# Shaping a minibinder for CB1 cannabinoid receptor-interacting protein 1

The target is CB1 cannabinoid receptor-interacting protein 1 from Chromadorea, or possibly one domain of it: MPEETDAKKSRIGNSPSSSTNGFELQFNIRKYDTGEPITFKVDGGRFGKTQEREVKSDVLLRTYKFRSEVIYKIILTTKPATEFHVLHISGSDLELRPESIGGGVYSAEWNTTGSDVTLNRKREYITISLQGPGRILQRKLQVKFYRNDNNHADYGDKLEALIWKCSVDNMGNIAVVDETVK

The starting design is a 64-residue minibinder: MDEALRKADESYAQAPDSPAAQSWFAYLKSIYERFKDDGDYTKEMREQLERFEAFINRVEARRQ

Backbone model:
């Protein structure tokens, strides 16, 4: 099913500085055995990553909670359909399984066996990368890994979907310009 | 998908060992391998998979 018109149209635009060329990425991340989504928490307003010493909005970062020693099913949905074939997450390269012929929906299974549990009161950043023809996205995600049997992994809000609005530059680099959760 | 196959062919003709050509090959192969054994497709989808197979076979023959 070809779905190329909207993406191409955004790059053929007549306005060189005002147009956003892009697509939307949606991640659904669920434990393989139960189908339950992961949880997340919004960090309090005490932290600030400042590049210019004025960024207060960064203190509302989300922390996504994972368990070590489990398998997660990840469904990646692109709108409009966008070509990808590898998902890299936290040191694992996962080949994306397409769920349709050219429909831009993919799945992968992420086994967290061997991931270290995050130290108490700490957060970690993991790298998420997506690779497709002429396209690469690389972004850090703030996370915490819990022992499989630790029920604190379930405290917080359920993450039904992580949604990234993405733009693509003329070299194929993908920037996430907005992040929302459902 | 016809546009994806055209871009893949063009990338291979221009620079068969380039990262772009390798990425197109990996993308199209993932679709072909996922769906090659399903028997419940329209004629158009089967023809698309046959074109993917032909491309994949050309690339793999070159790599031998």
């Amino acid at each position: 099913m070809p779905e190329e018109t909207d993406a191409k149209k955004s790059r053929i635009g007549n306005s060189p500085s005002s147009s956003t060329n892009g697509f939307e990425l949606q991640f659904n991340i669920r434990k393989y055995d139960t189908g339950e989504p992961i949880t997340f928490k919004v960090d309090g307003g005490r932290f600030g990553k400042t590049q210019e010493r004025e960024v207060k909005s960064d203190v509302l970062l989300r922390t996504y909670k994972f368990r070590s020693e489990v398998i997660y099913k990840i469904i990646l949905t692109t709108k409009p359909a966008t070509e990808f074939h590898v998902l890299h997450i936290s040191g694992s390269d996962l080949e994306l399984r397409p769920e349709s012929i050219g429909g831009g929906v993919y799945s992968a299974e992420w086994n967290t066996t061997g991931s270290d549990v995050t130290l108490n009161r700490k957060r970690e950043y993991i790298t998420i990368s997506l690779q497709g023809p002429g396209r690469i996205l690389q972004r850090k995600l703030q996370v915490k890994f819990y022992r499989n049997d630790n029920n604190h992994a379930d405290y917080g809000d359920k993450l039904e979907a992580l949604i990234w609005k993405c733009s693509v530059d003329n070299m194929g680099n993908i920037a996430v310009v907005d992040e929302t959760v459902k | 998908m016809d546009e994806a196959l055209r871009k893949a062919d063009e990338s291979y003709a221009q620079a068969p060992d380039s990262p772009a050509a390798q990425s197109w090959f990996a993308y199209l192969k993932s679709i072909y391998e996922r769906f090659k054994d399903d028997g419940d497709y329209t004629k158009e989808m089967r023809e698309q998979l046959e074109r993917f197979e032909a491309f994949i076979n050309r690339v793999e023959a070159r790599r031998q």

The site consists mostly of target loops, including the stretch from Leu96 to Gly102, along with the strand residues His85, Tyr106 and Gly132. The binder lays helix 2 across this surface, while helix 3 meets target Ile101.

All structures and outcomes here are computed predictions, and real binding may differ. Each design makes one swap in the parent, meaning the best design so far, and is compared with it. Swaps always name binder positions.

## The middle and end of helix 2

Problem: Binder Tyr27 rests against target Glu83, His85 and Tyr106. What does Y27D do?

Solution: It is predicted to weaken binding greatly, and the parent stays. The binder cannot be placed reliably. Aspartate probably gives up the ring's broad contact while bringing a negative charge near target Glu83.

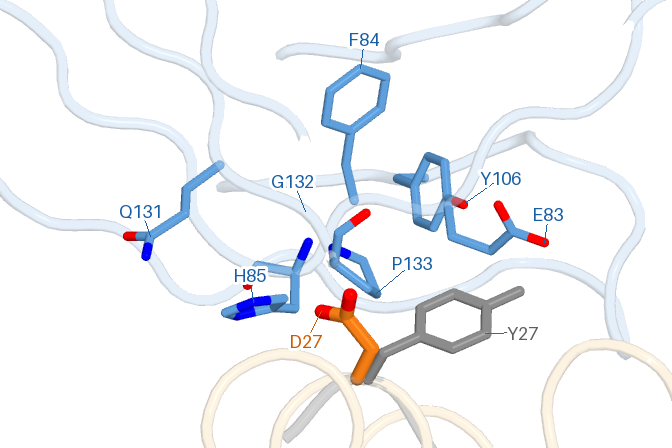
Y27D on the parent's pose, with the old side chain gray, the new one orange and target residues, including Glu83, His85 and Tyr106, blue. Throughout, dashed lines are the polar contacts of just the one model drawn; the description keeps to bonds found in a majority of the models.

Problem: Binder Phe35 lies along target Pro98, Glu99, Ser100 and Ile101. How does F35M fare?

Solution: The predicted loss is large, so Phe35 remains. No dependable pose emerges. Methionine is hydrophobic, but its flexible chain may be a poor substitute for a flat ring against this loop.

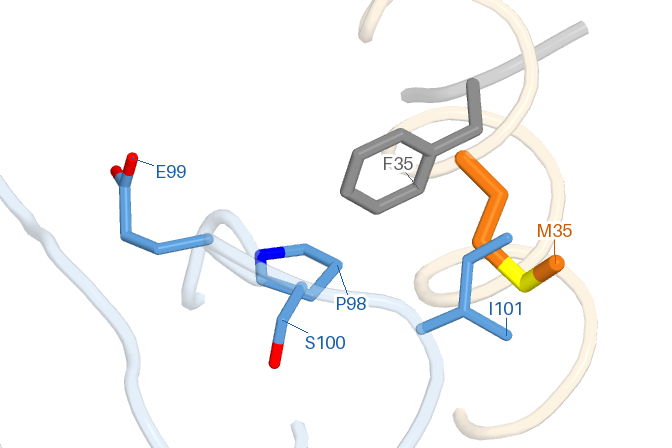
F35M on the parent's pose, beside target Pro98 to Ile101.

Problem: Binder Ser30 touches only target Pro98. What follows from S30M?

Solution: The modelled interface improves greatly, and this design becomes the parent. Met30 keeps target Pro98 and also reaches His85, Leu96 and Tyr106. The longer, nonpolar chain likely fills space between loop and strands that serine leaves empty.

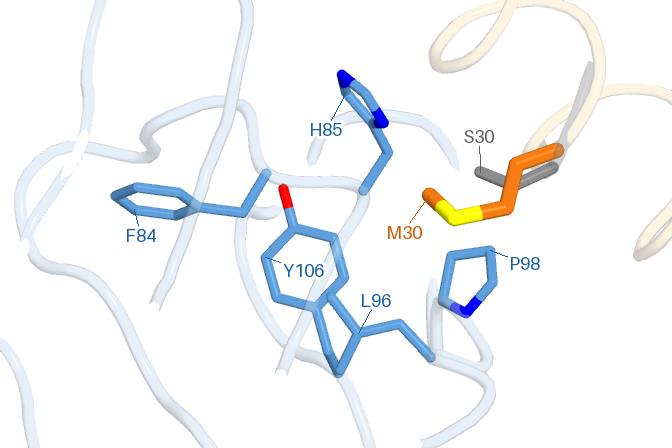
S30M among target His85, Leu96, Pro98 and Tyr106.

Problem: Binder Ala26 sits against target His85. What is the effect of A26N?

Solution: Predicted binding is about the same, and the parent keeps alanine. Asn26 also contacts target His85, and its amide apparently finds no useful new partner.

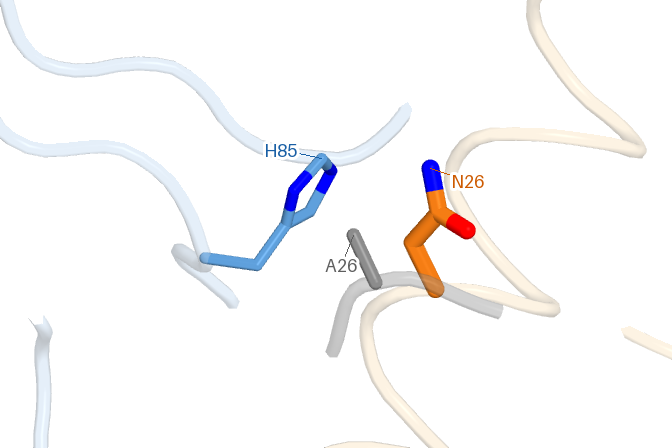
A26N beside target His85.

Problem: Binder Arg34 contacts target Arg97 and Pro98 and hydrogen-bonds to the Pro98 backbone. The two arginines put like charges close together. How does R34E compare?

Solution: It is expected to reduce affinity sharply and is set aside. The binder's placement becomes uncertain. Glutamate removes the like-charge pairing but cannot donate a hydrogen bond, suggesting that arginine's reach and backbone bond outweigh any repulsion.

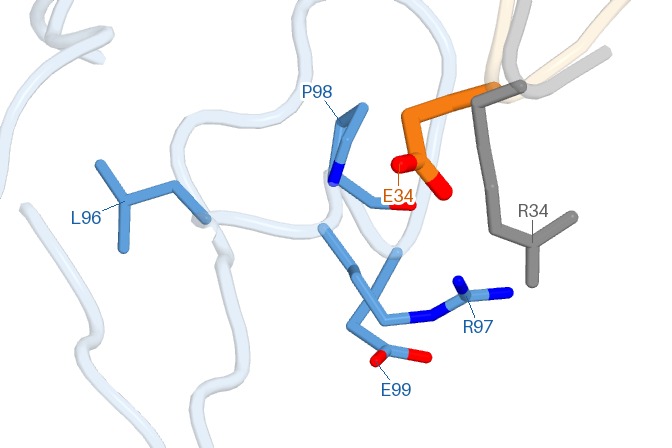
R34E on the parent's pose, near target Arg97 and Pro98.

Problem: R34Y replaces the same binder arginine, beside target Arg97 and Pro98, with a neutral ring bearing a hydroxyl. What happens?

Solution: This design is predicted to bind far worse, so Arg34 stays. No reliable arrangement is found. Tyrosine can donate a hydrogen bond, but its rigid ring may be unable to aim it at the target backbone.

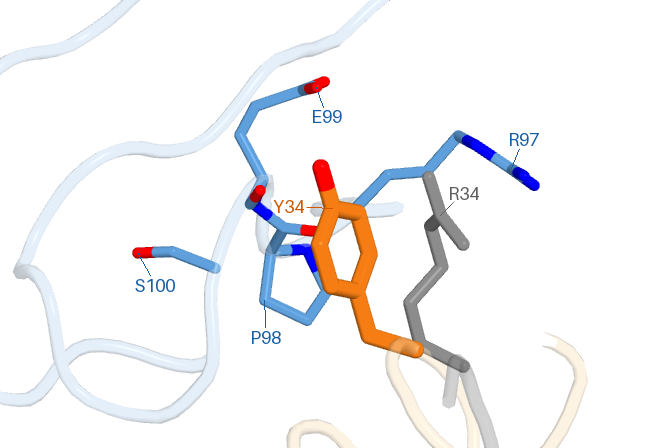
R34Y on the parent's pose, alongside target Arg97 to Ser100.

Problem: F35R puts a long, charged side chain where binder Phe35 covers target Pro98 to Ile101. What is the result?

Solution: The modelled interface deteriorates severely, and the swap is dropped. The new contacts are uncertain, but losing the ring and placing a charge near target Pro98 and Ile101 could both be costly.

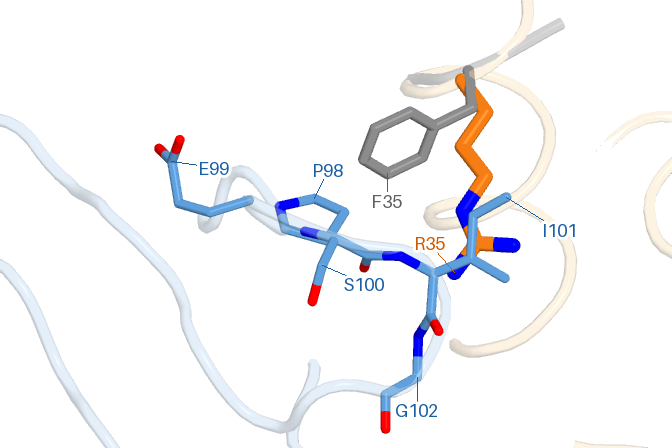
F35R on the parent's pose, along target Pro98 to Gly102.

Problem: R34F offers target Arg97 and Pro98 a nonpolar ring in place of binder Arg34. How does it perform?

Solution: A large predicted loss leaves the parent in place. The binder has no trustworthy pose. Rings can stack on arginine or proline, yet this one probably cannot compensate for the missing hydrogen bond.

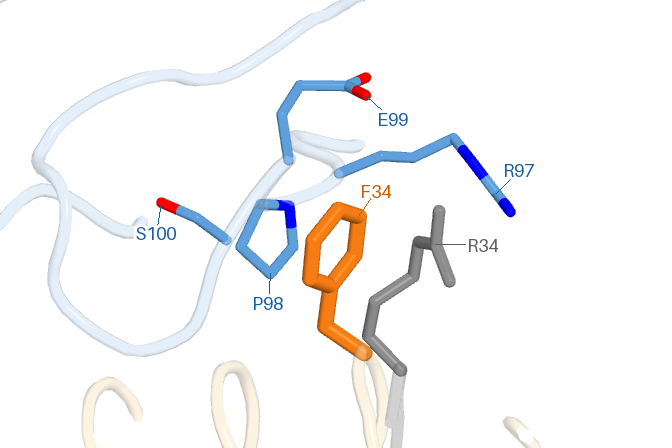
R34F on the parent's pose, near target Arg97 and Pro98.

Problem: Binder Ile31 nestles against target Pro98 and Ile101. What does I31F change?

Solution: Affinity is expected to fall steeply, so Ile31 is retained. The complex cannot be modelled with confidence. Both side chains are hydrophobic, which points to the ring's size or shape as the likely difficulty.

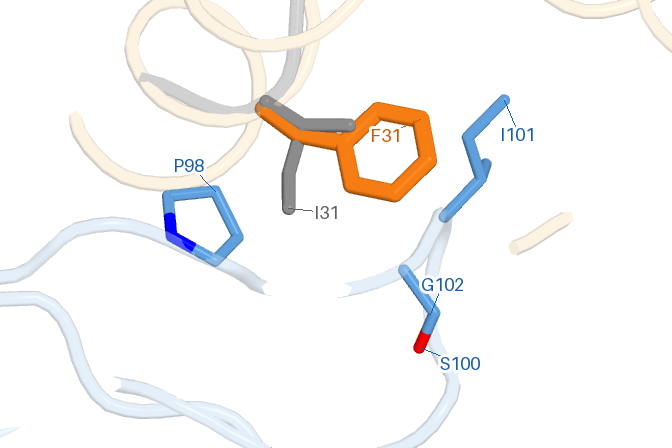
I31F on the parent's pose, beside target Pro98 and Ile101.

## The rim of the interface

Problem: Binder Ala20, in helix 2, makes no consistent target contact. What comes of A20V?

Solution: The swap is predicted to strengthen binding and joins S30M in the parent. Val20 just brushes target Pro133 and Gly134. A little extra nonpolar surface may help, although such light contact is only a tentative explanation.

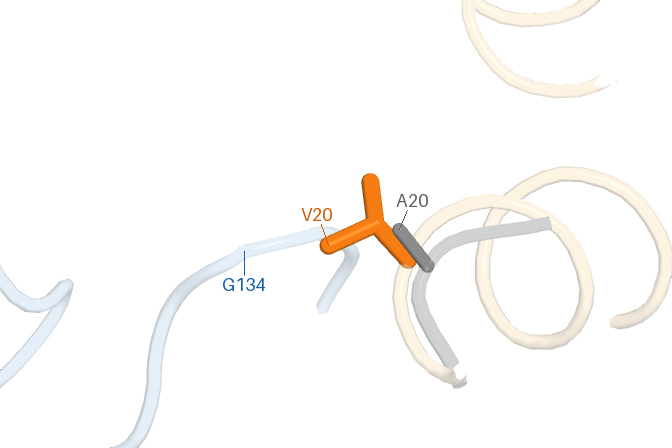
A20V near target Gly134.

Problem: Binder Tyr41 sits in a loop without lasting target contact. What happens when Y41F removes its hydroxyl?

Solution: Expected affinity hardly moves, and Tyr41 stays. Phe41 now touches target Ile101, but the contact seems to add little, perhaps because other binder residues already surround that side chain.

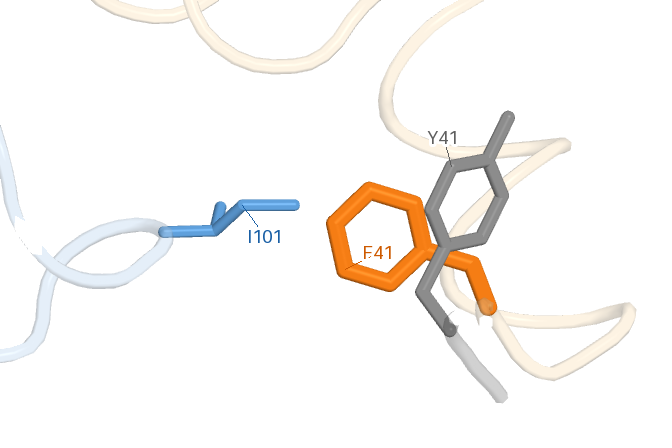
Y41F beside target Ile101.

## The aromatic side chains of helix 2

Problem: In this parent, binder Phe35 meets target Pro98, Ser100 and Ile101. How does F35L fare?

Solution: It is predicted to bind much worse and is not kept. Its position on the target is unresolved. Together with methionine and arginine, leucine suggests that this loop needs the breadth and flatness of a ring.

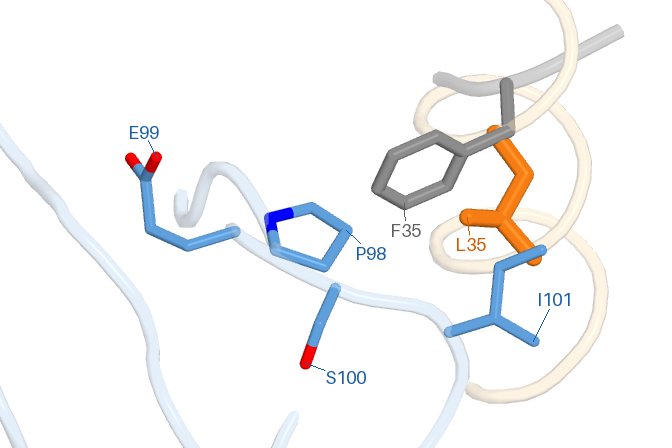
F35L on the parent's pose, against target Pro98 to Ile101.

Problem: Binder Trp24 leans on target Glu83 and Pro133. What does W24I do?

Solution: The swap is expected to reduce affinity greatly, so tryptophan remains. No convincing pose results. Proline often pairs well with aromatic faces, and the smaller isoleucine probably cannot span the same patch.

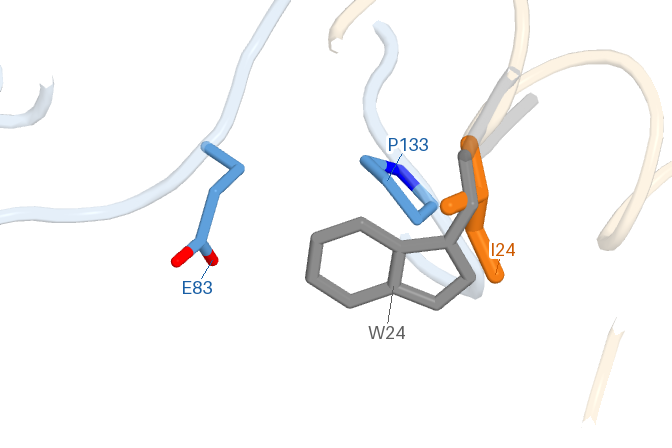
W24I on the parent's pose, with target Glu83 and Pro133.

Problem: Y27L puts a branched, nonpolar side chain where binder Tyr27 meets target Glu83, His85 and Tyr106. What follows?

Solution: The modelled interface deteriorates sharply, and the parent stands. The binder adopts a different pose, with its Leu27 against target Asn28 and Arg30. Since neither leucine nor aspartate substitutes, tyrosine's ring, perhaps with its hydroxyl, likely helps anchor the original arrangement.

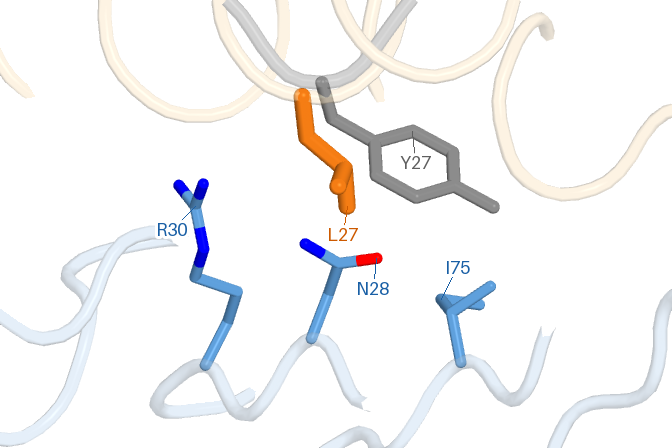
Y27L with the parent laid onto the new pose, near target Asn28, Arg30 and Ile75.

## Helix 3 and the loop before it

Problem: Binder Phe52, in helix 3, only grazes target Ile101. What is the effect of F52I?

Solution: It is expected to enhance affinity and is carried forward with S30M and A20V. Ile52 still only grazes target Ile101, but binder Gln48 now contacts that residue. Binder Met1 loses target Gly102, and a backbone hydrogen bond from binder Ser23 to target His85 disappears. The smaller side chain may let helix 3 settle differently, though these contacts do not clearly explain the predicted gain.

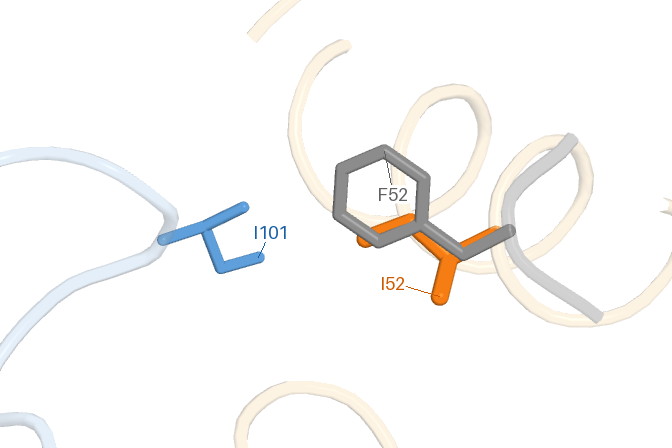
F52I near target Ile101.

Problem: With Ile52 in the parent, binder Tyr41 still has no regular target contact. How does Y41F compare in this setting?

Solution: Predicted binding is essentially unchanged, and the swap is left out. This time Phe41 makes no consistent target contact. The backbone hydrogen bond between binder Ser23 and target His85 returns, apparently with little consequence.

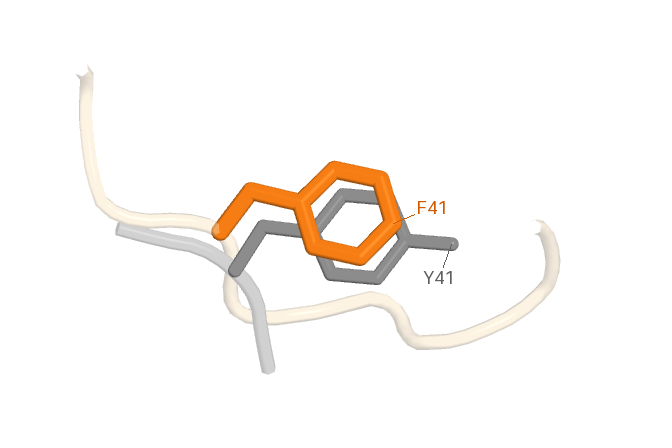
Y41F, with no target residue close enough to be drawn.

## Where helix 2 meets the target strands

Problem: Binder Ser23 touches target His85 and Pro133, and hydrogen-bonds to target His85 and the Gly132 backbone. What does S23V do?

Solution: It is predicted to weaken binding drastically, so serine stays. The binder cannot be positioned with any certainty. Valine lacks the hydroxyl and adds bulk, so it probably both removes hydrogen bonding and crowds the site.

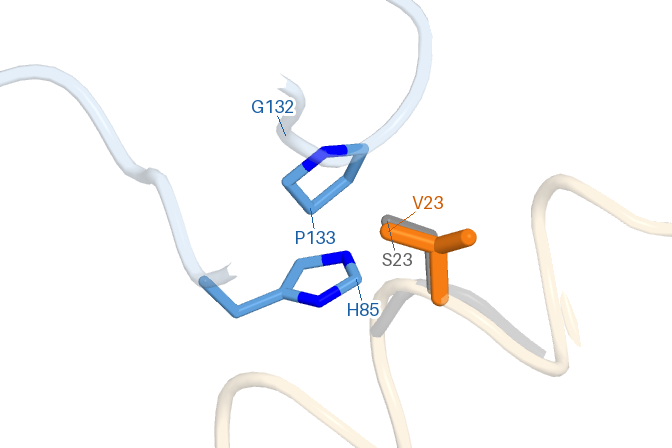
S23V on the parent's pose, among target His85, Gly132 and Pro133.

## The whole interface

The best design combines A20V, S30M and F52I and is predicted to bind far better than the start: MDEALRKADESYAQAPDSPVAQSWFAYLKMIYERFKDDGDYTKEMREQLERIEAFINRVEARRQ

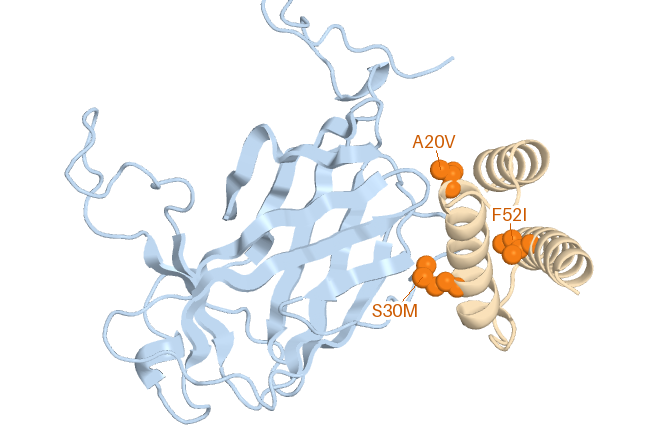
The final complex, with the target pale blue, the binder pale orange and the side chains changed by A20V, S30M and F52I as orange spheres.

The predictions favor a binder whose helix 2 carries the interface. They prefer its aromatic side chains to every replacement tried: Trp24 against target Glu83 and Pro133, Tyr27 against target Glu83, His85 and Tyr106, and Phe35 along the target loop from Pro98 to Ile101. They also favor two binder residues that hydrogen-bond to the target backbone, the small Ser23 and the long Arg34, despite the positive charge neighbouring the latter.

The largest predicted gain comes from a long, flexible, nonpolar side chain at binder position 30, reaching both loop and strands. Branched nonpolar residues are favored at binder positions 20, 31 and 52, while positions 26 and 41 are indifferent to the swaps tried.

The predictions argue against trading the contact rings for non-aromatic side chains, putting a bulky ring at binder position 31, or giving up the hydrogen bonds at positions 23 and 34 for hydrophobic surface or an apparently better charge match.